Side-chain changes in a minibinder against CheW

The starting design was a 70-residue minibinder whose three helices all touched its target, the chemotaxis protein CheW from Thermosynechococcus. Every structure and binding effect described here was computed, and none was measured.

Target sequence: MLGAAPSLNHGEGRGGTLRDRPQGAPYLRLFVHDQLTALLPMTEIQQVLVIPPQQLTVIPNMAAVVMGLLNFRNRIVWVLDLAQLLHLDPLEVDTPLLTIAVLQTAKGYLGLALKEVRGIIRLPEGAIQSPVGTVSAALVPYLKGCCHLGEELFFILDGAAIAERSYSSVLTVDVG

Starting design: QTLTEKIIAEVIELLEPNLIFGEEKSLKEQKKIVEKLLKRLKRERKPGDKVGEKYEKFLKKLIKTLEKKN

Predicted complex (target, then binder):
Amino acid sequence: MLGAAPSLNHGEGRGGTLRDRPQGAPYLRLFVHDQLTALLPMTEIQQVLVIPPQQLTVIPNMAAVVMGLLNFRNRIVWVLDLAQLLHLDPLEVDTPLLTIAVLQTAKGYLGLALKEVRGIIRLPEGAIQSPVGTVSAALVPYLKGCCHLGEELFFILDGAAIAERSYSSVLTVDVG
Amino acid sequence: QTLTEKIIAEVIELLEPNLIFGEEKSLKEQKKIVEKLLKRLKRERKPGDKVGEKYEKFLKKLIKTLEKKN
Repeated sequence: MLGAAPSLNHGEGRGGTLRDRPQGAPYLRLFVHDQLTALLPMTEIQQVLVIPPQQLTVIPNMAAVVMGLLNFRNRIVWVLDLAQLLHLDPLEVDTPLLTIAVLQTAKGYLGLALKEVRGIIRLPEGAIQSPVGTVSAALVPYLKGCCHLGEELFFILDGAAIAERSYSSVLTVDVG
Repeated sequence: QTLTEKIIAEVIELLEPNLIFGEEKSLKEQKKIVEKLLKRLKRERKPGDKVGEKYEKFLKKLIKTLEKKN
């Protein structure tokens, strides 16, 4: 009988059965530009690749944001420059290796090239605020929100919105 | 609209992953289509066409990308 002890609320924790768990949902911290740190929900990331830029098949005369194509798990995946999507200076590719976050989207895989991955941050849902009024209107459709941690502002990327808008406006061809 | 612009539009439509919910083309099928486009470009582009030459080089690289096996 240990206890038919009533349990209305596990807030005590001292003798309870609850265990320590990391709090909040995990986000991959991305360095996109010197003054911008972005977060991408880990649930939207299939894999992070670090490959030579020469493995991309470059498409001539496309918008500069389109860095190329690669074969990932027997599918052709488009690779876009995340900095240019966010209206920042283009990613420098004069290094031997390129970092690509491969997103899982409703339409398949999409690669986002970026400068560096800087670990994982966990955020409770209440930490995310509307980006309206904080960022330019052009960025709002690409974001789930923003949050402040200390004095640093993080932009929470919306991978599904990025994919949808990229396919609709960047990767389509209208010749006429 | 130039020949090369028409060919790249067909490649982009072929590679767009998913507006085609009924039937997906395999990499092998995509490769066959790109090979046909490469033959057409080679046959029909004019000598000295630098843009066509870039796309020919691209289509050759794309064929190799489509040949990658797991």

On the binder's first helix, Ile12 and Leu15 rested against target Met62 and Trp78, respectively. The second helix set Leu27 against target Asn74 and Ile76. On the third, Phe58 lay along target residues Thr57 to Pro60 and Leu69, while Tyr55 and Thr65 supplied hydrogen bonds.

The first variant put phenylalanine in place of binder Leu15, the neighbor of target Trp78. It scored above the start and became the current lead. Phe15 reached target Leu69 and Ile76 as well as Trp78, to which its backbone made a hydrogen bond. The larger ring probably covered this hydrophobic patch more fully.

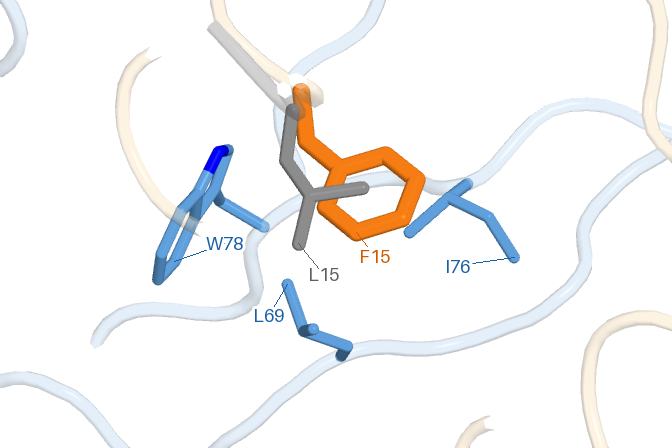
Phenylalanine (orange) in place of binder Leu15 (gray), with target Leu69, Ile76 and Trp78 (blue). Only one of the repeated predictions is pictured each time, with dashes for its possible hydrogen bonds; the text goes by what most predictions agree on, which may be fewer bonds.

Isoleucine was tried in place of binder Leu62, which met target Thr57 and Leu69 from the third helix. The modelled interaction got much weaker. Ile62 touched the same residues, so its own contacts did not explain the drop. Branching next to the backbone may have fitted poorly here.

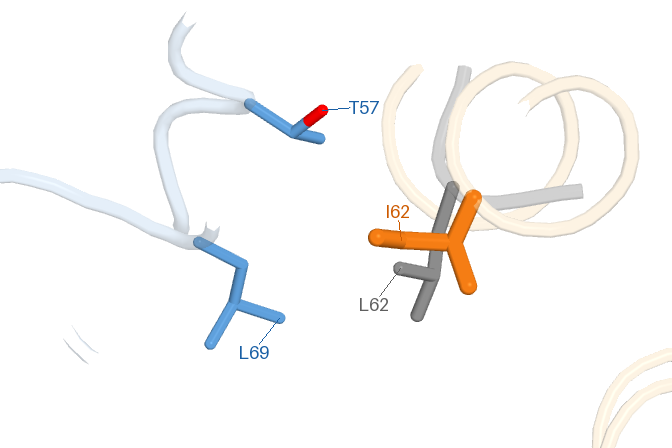
Isoleucine in place of binder Leu62, with target Thr57 and Leu69.

Next came phenylalanine in place of binder Leu19, a first-helix residue that only grazed target Ala106 and Lys107. The change was predicted to be tolerated, without benefit, and was not kept. The ring merely brushed Lys107, apparently burying little surface.

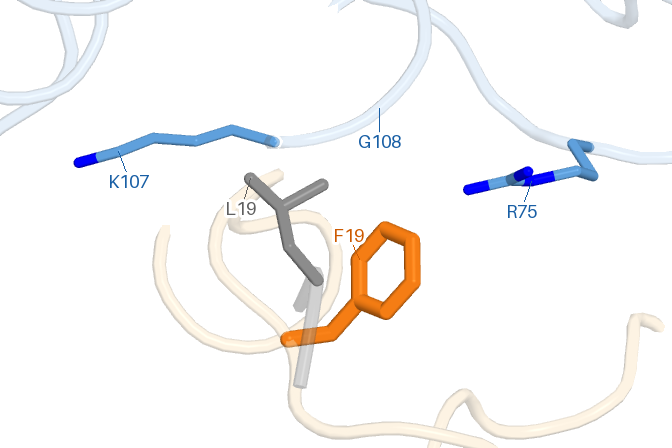
Phenylalanine in place of binder Leu19, with target Arg75, Lys107 and Gly108, the old binder overlaid on the new pose.

Threonine in place of binder Lys69 altered a loop residue in faint contact with target Asn74. The variant scored level with the current lead, which stood. Thr69 was just as marginal, suggesting that neither side chain contributed much.

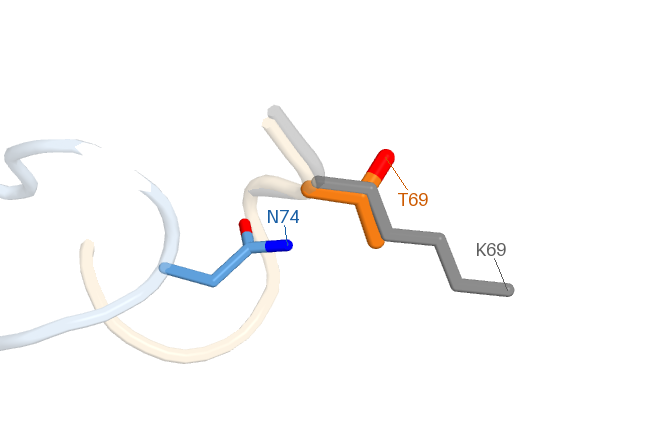
Threonine in place of binder Lys69, with target Asn74.

Another variant carried glutamate in place of binder Leu62, beside target Thr57 and Leu69. This was predicted to be severely damaging. No reliable pose emerged, leaving the new contacts unknown, but burying a carboxylate against a leucine would probably be costly.

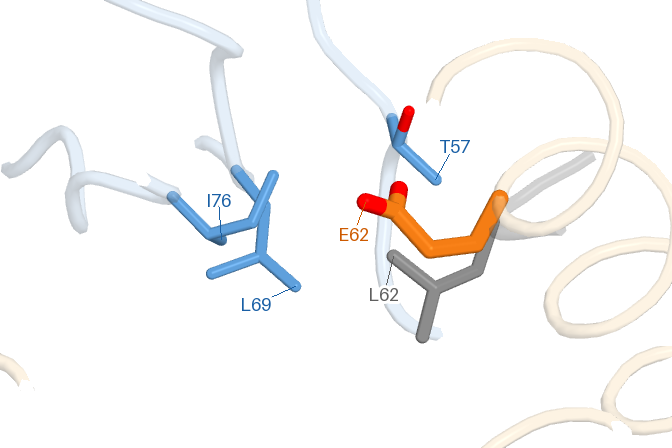
Glutamate in place of binder Leu62, overlaid on the earlier design's pose, with target Thr57, Leu69 and Ile76.

Glycine in place of binder Lys54 removed a third-helix side chain that leaned on target Pro60. The modelled interaction was essentially unchanged, and lysine stayed. Gly54 hardly reached the proline, while binder Phe58 gained contact with target Leu69. The lysine's packing seemed dispensable.

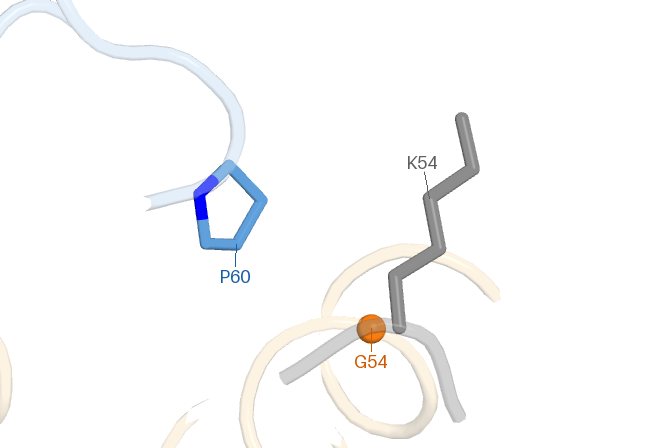
Glycine in place of binder Lys54, with target Pro60.

Glycine was also tried in place of binder Phe21, a loop residue with no consistent target contact. The change was computed to be favorable and joined Phe15 in the current lead. Gly21 only skimmed target Lys107, but binder Asn18 gained a hydrogen bond to the backbone of target Ile76, and binder Leu19 settled against target Trp78 and Tyr167. Binder Ile8 and Pro17 lost some packing. A more flexible loop may have let the end of the first helix reseat.

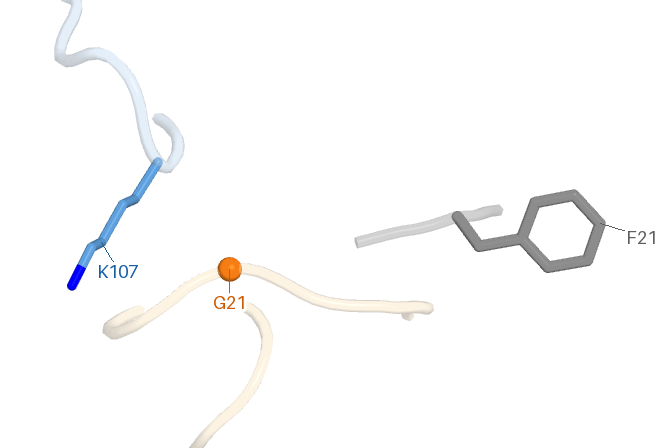
Glycine in place of binder Phe21, with target Lys107, the old binder overlaid on the new pose.

Glutamate then went in place of binder Asn18, which lay against target Ile76 and bonded to its backbone. This variant scored below the current lead. Glu18 found no lasting partner, and binder Leu19 left target Trp78 and Tyr167. A likely reason is that a carboxylate, unlike an amide, cannot donate a hydrogen bond.

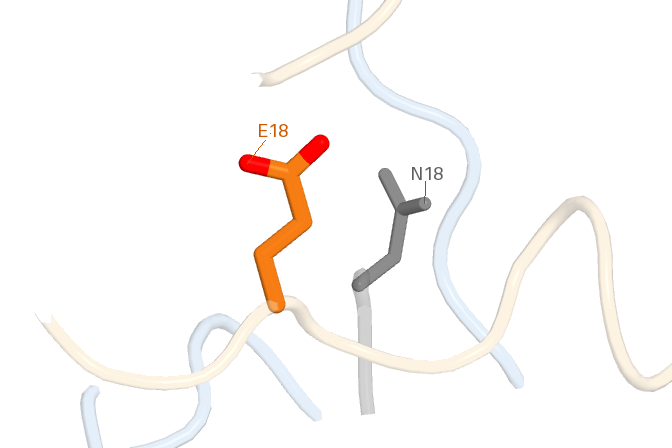
Glutamate in place of binder Asn18, the old binder overlaid on the new pose, with no target residue near enough to draw.

Arginine in place of binder Ile8 changed a first-helix residue by now only lightly touching target Ile59 and Pro60. The predicted effect was neutral, and the change was not carried forward. On the target, Arg8 bonded to the Asn61 backbone, touched Met62 and formed a salt bridge with Asp174. However, binder Asn18 lost its hydrogen bond and binder Leu19 lost packing, so gains and losses may have cancelled.

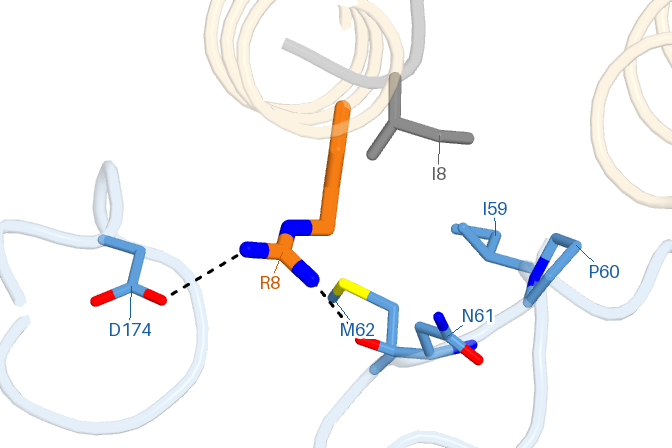
Arginine in place of binder Ile8, with target Ile59, Pro60, Asn61, Met62 and Asp174.

Methionine was put in place of binder Leu19, which now nestled against target Trp78, Tyr167 and Val170. The modelled interaction got weaker. Met19 lay against target Ala106 and Lys107 instead, and binder Asn18 lost its hydrogen bond. The longer, more flexible chain probably suited the hydrophobic site less well.

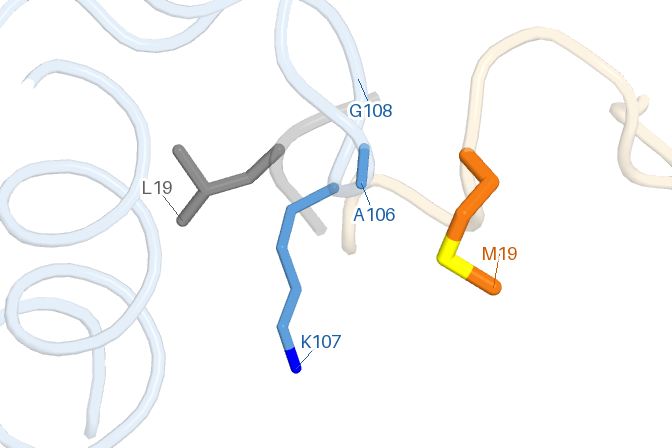
Methionine in place of binder Leu19, with target Ala106, Lys107 and Gly108, the old binder overlaid on the new pose.

Methionine in place of binder Phe15 removed the ring spanning target Leu69, Ile76 and Trp78. It was computed to be unfavorable. Met15 kept the other contacts but missed Leu69, as the original leucine had, suggesting that covering the whole patch mattered.

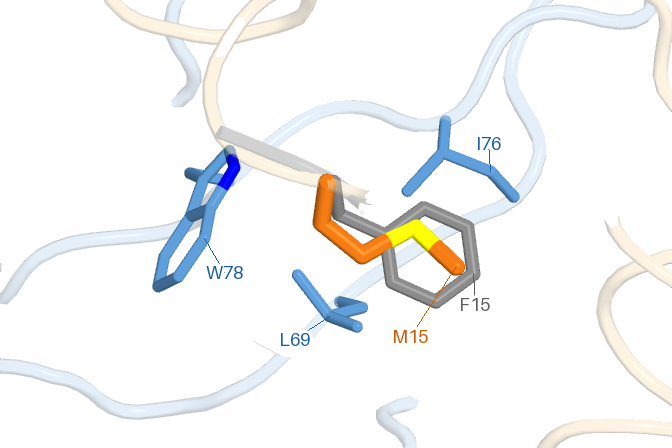
Methionine in place of binder Phe15, with target Leu69, Ile76 and Trp78.

Over that same patch, arginine was tried in place of binder Phe15. The variant scored far below the current lead. Arg15 touched target Trp78 and Tyr167 but lost Leu69, Ile76 and the backbone hydrogen bond, and other first-helix contacts rearranged. The nonpolar patch probably could not accommodate the charge.

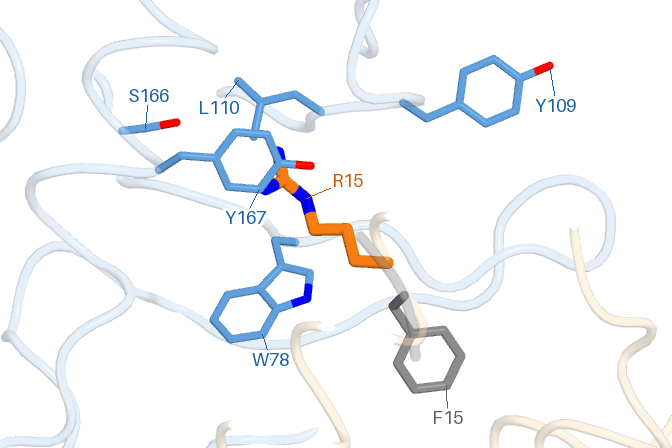
Arginine in place of binder Phe15, with target Trp78, Tyr109, Leu110, Ser166 and Tyr167, the old binder overlaid on the new pose.

Aspartate in place of binder Asn18 swapped the amide bonded to target Ile76 for an acid of similar size. The change was predicted to be damaging. Asp18 formed a salt bridge with target Lys107 instead, and binder Leu19 again left target Trp78 and Tyr167. Since both acids fared poorly, the amide probably mattered more than chain length.

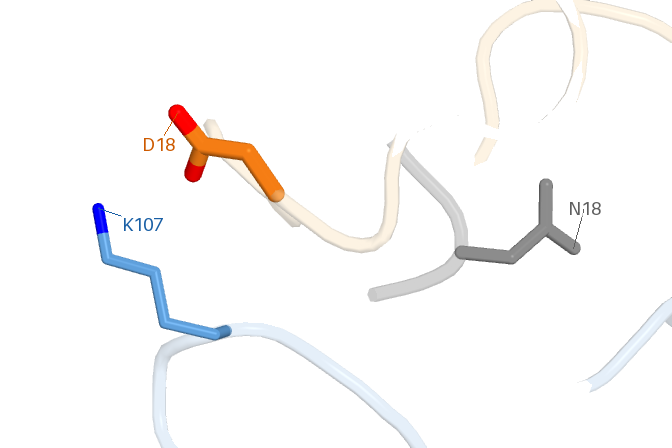
Aspartate in place of binder Asn18, with target Lys107, the old binder overlaid on the new pose.

Isoleucine went in place of binder Leu19, the partner of target Trp78, Tyr167 and Val170. The result scored below the current lead. Ile19 only grazed target Ala106, and binder Asn18 lost its hydrogen bond. Leucine's shape apparently mattered once it occupied this site, whereas phenylalanine had been tolerated while the position was still peripheral.

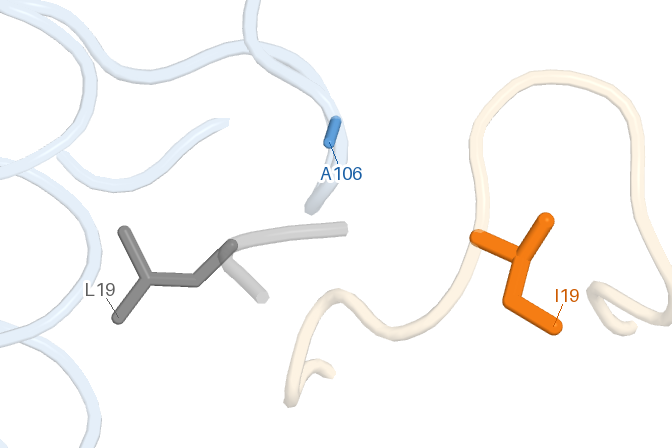
Isoleucine in place of binder Leu19, with target Ala106, the old binder overlaid on the new pose.

Isoleucine was also put in place of binder Leu27, which touched target Asn74 and Ile76. This was predicted to be tolerated but no better, so leucine remained. Ile27 kept only Asn74, suggesting that reaching Ile76 from here added little.

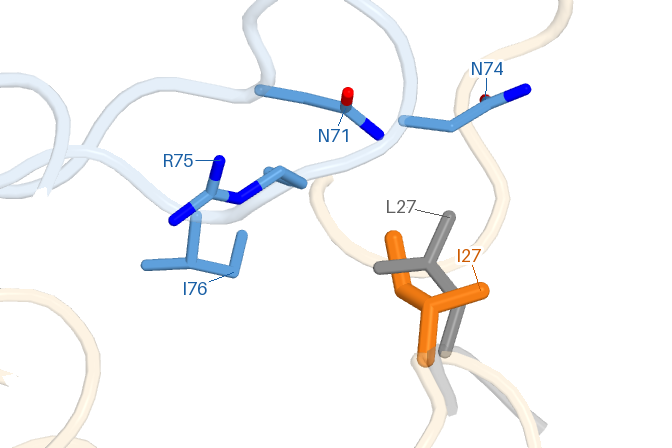
Isoleucine in place of binder Leu27, with target Asn71, Asn74, Arg75 and Ile76.

Alanine in place of binder Glu16 shortened a first-helix side chain lying against target Leu171. The change was predicted to be advantageous and was kept. Ala16 made only light contact with target Trp78 and Leu171, so added packing did not explain the gain. Removing a charge beside nonpolar residues, or alanine's preference for helices, may have helped.

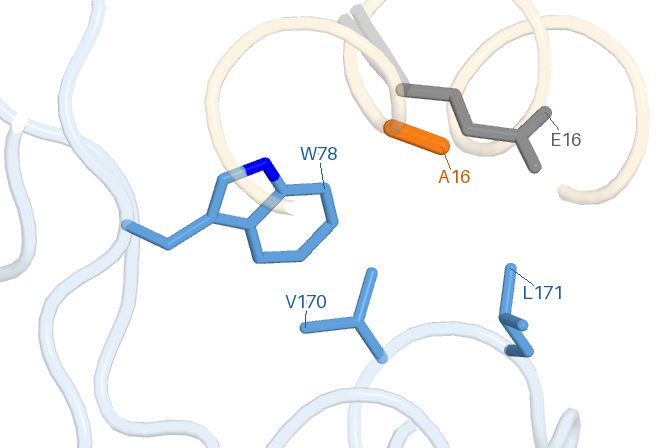
Alanine in place of binder Glu16, with target Trp78, Val170 and Leu171.

The best design overall combined Phe15, Ala16 and Gly21. It scored far above the start, and its interface was predicted with confidence.

Final design: QTLTEKIIAEVIELFAPNLIGGEEKSLKEQKKIVEKLLKRLKRERKPGDKVGEKYEKFLKKLIKTLEKKN

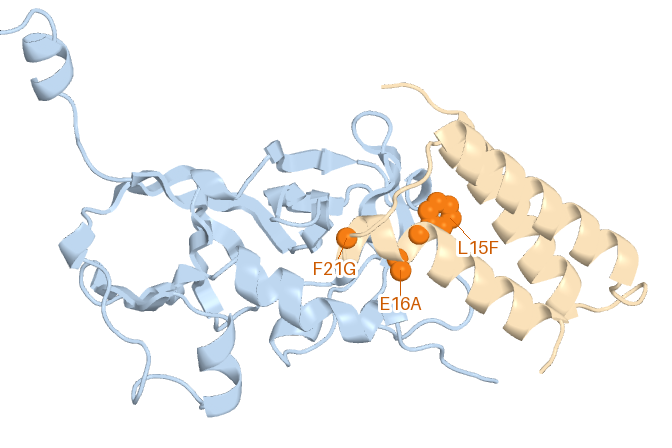
The final complex, with the target pale blue, the binder pale orange and the side chains that differ from the start as orange spheres.

Against CheW, the predictions favored closely fitted hydrophobic side chains: an aromatic ring at binder position 15 across target Leu69, Ile76 and Trp78, leucine at binder position 19 among target Trp78, Leu110, Tyr167 and Val170, and leucine at binder position 62 beside target Thr57. They also favored asparagine at binder position 18 for bonding to the target's backbone, with alanine at 16 and glycine at 21 nearby. Binder Tyr55, Phe58 and Thr65 remained in the interface but were never varied, while binder positions 8, 27, 54 and 69 each tolerated the one change tried. In the binder, the predictions argued against arginine or methionine at 15, acids at 18 or 62, and even conservative replacements for a well-seated leucine at 19 or 62.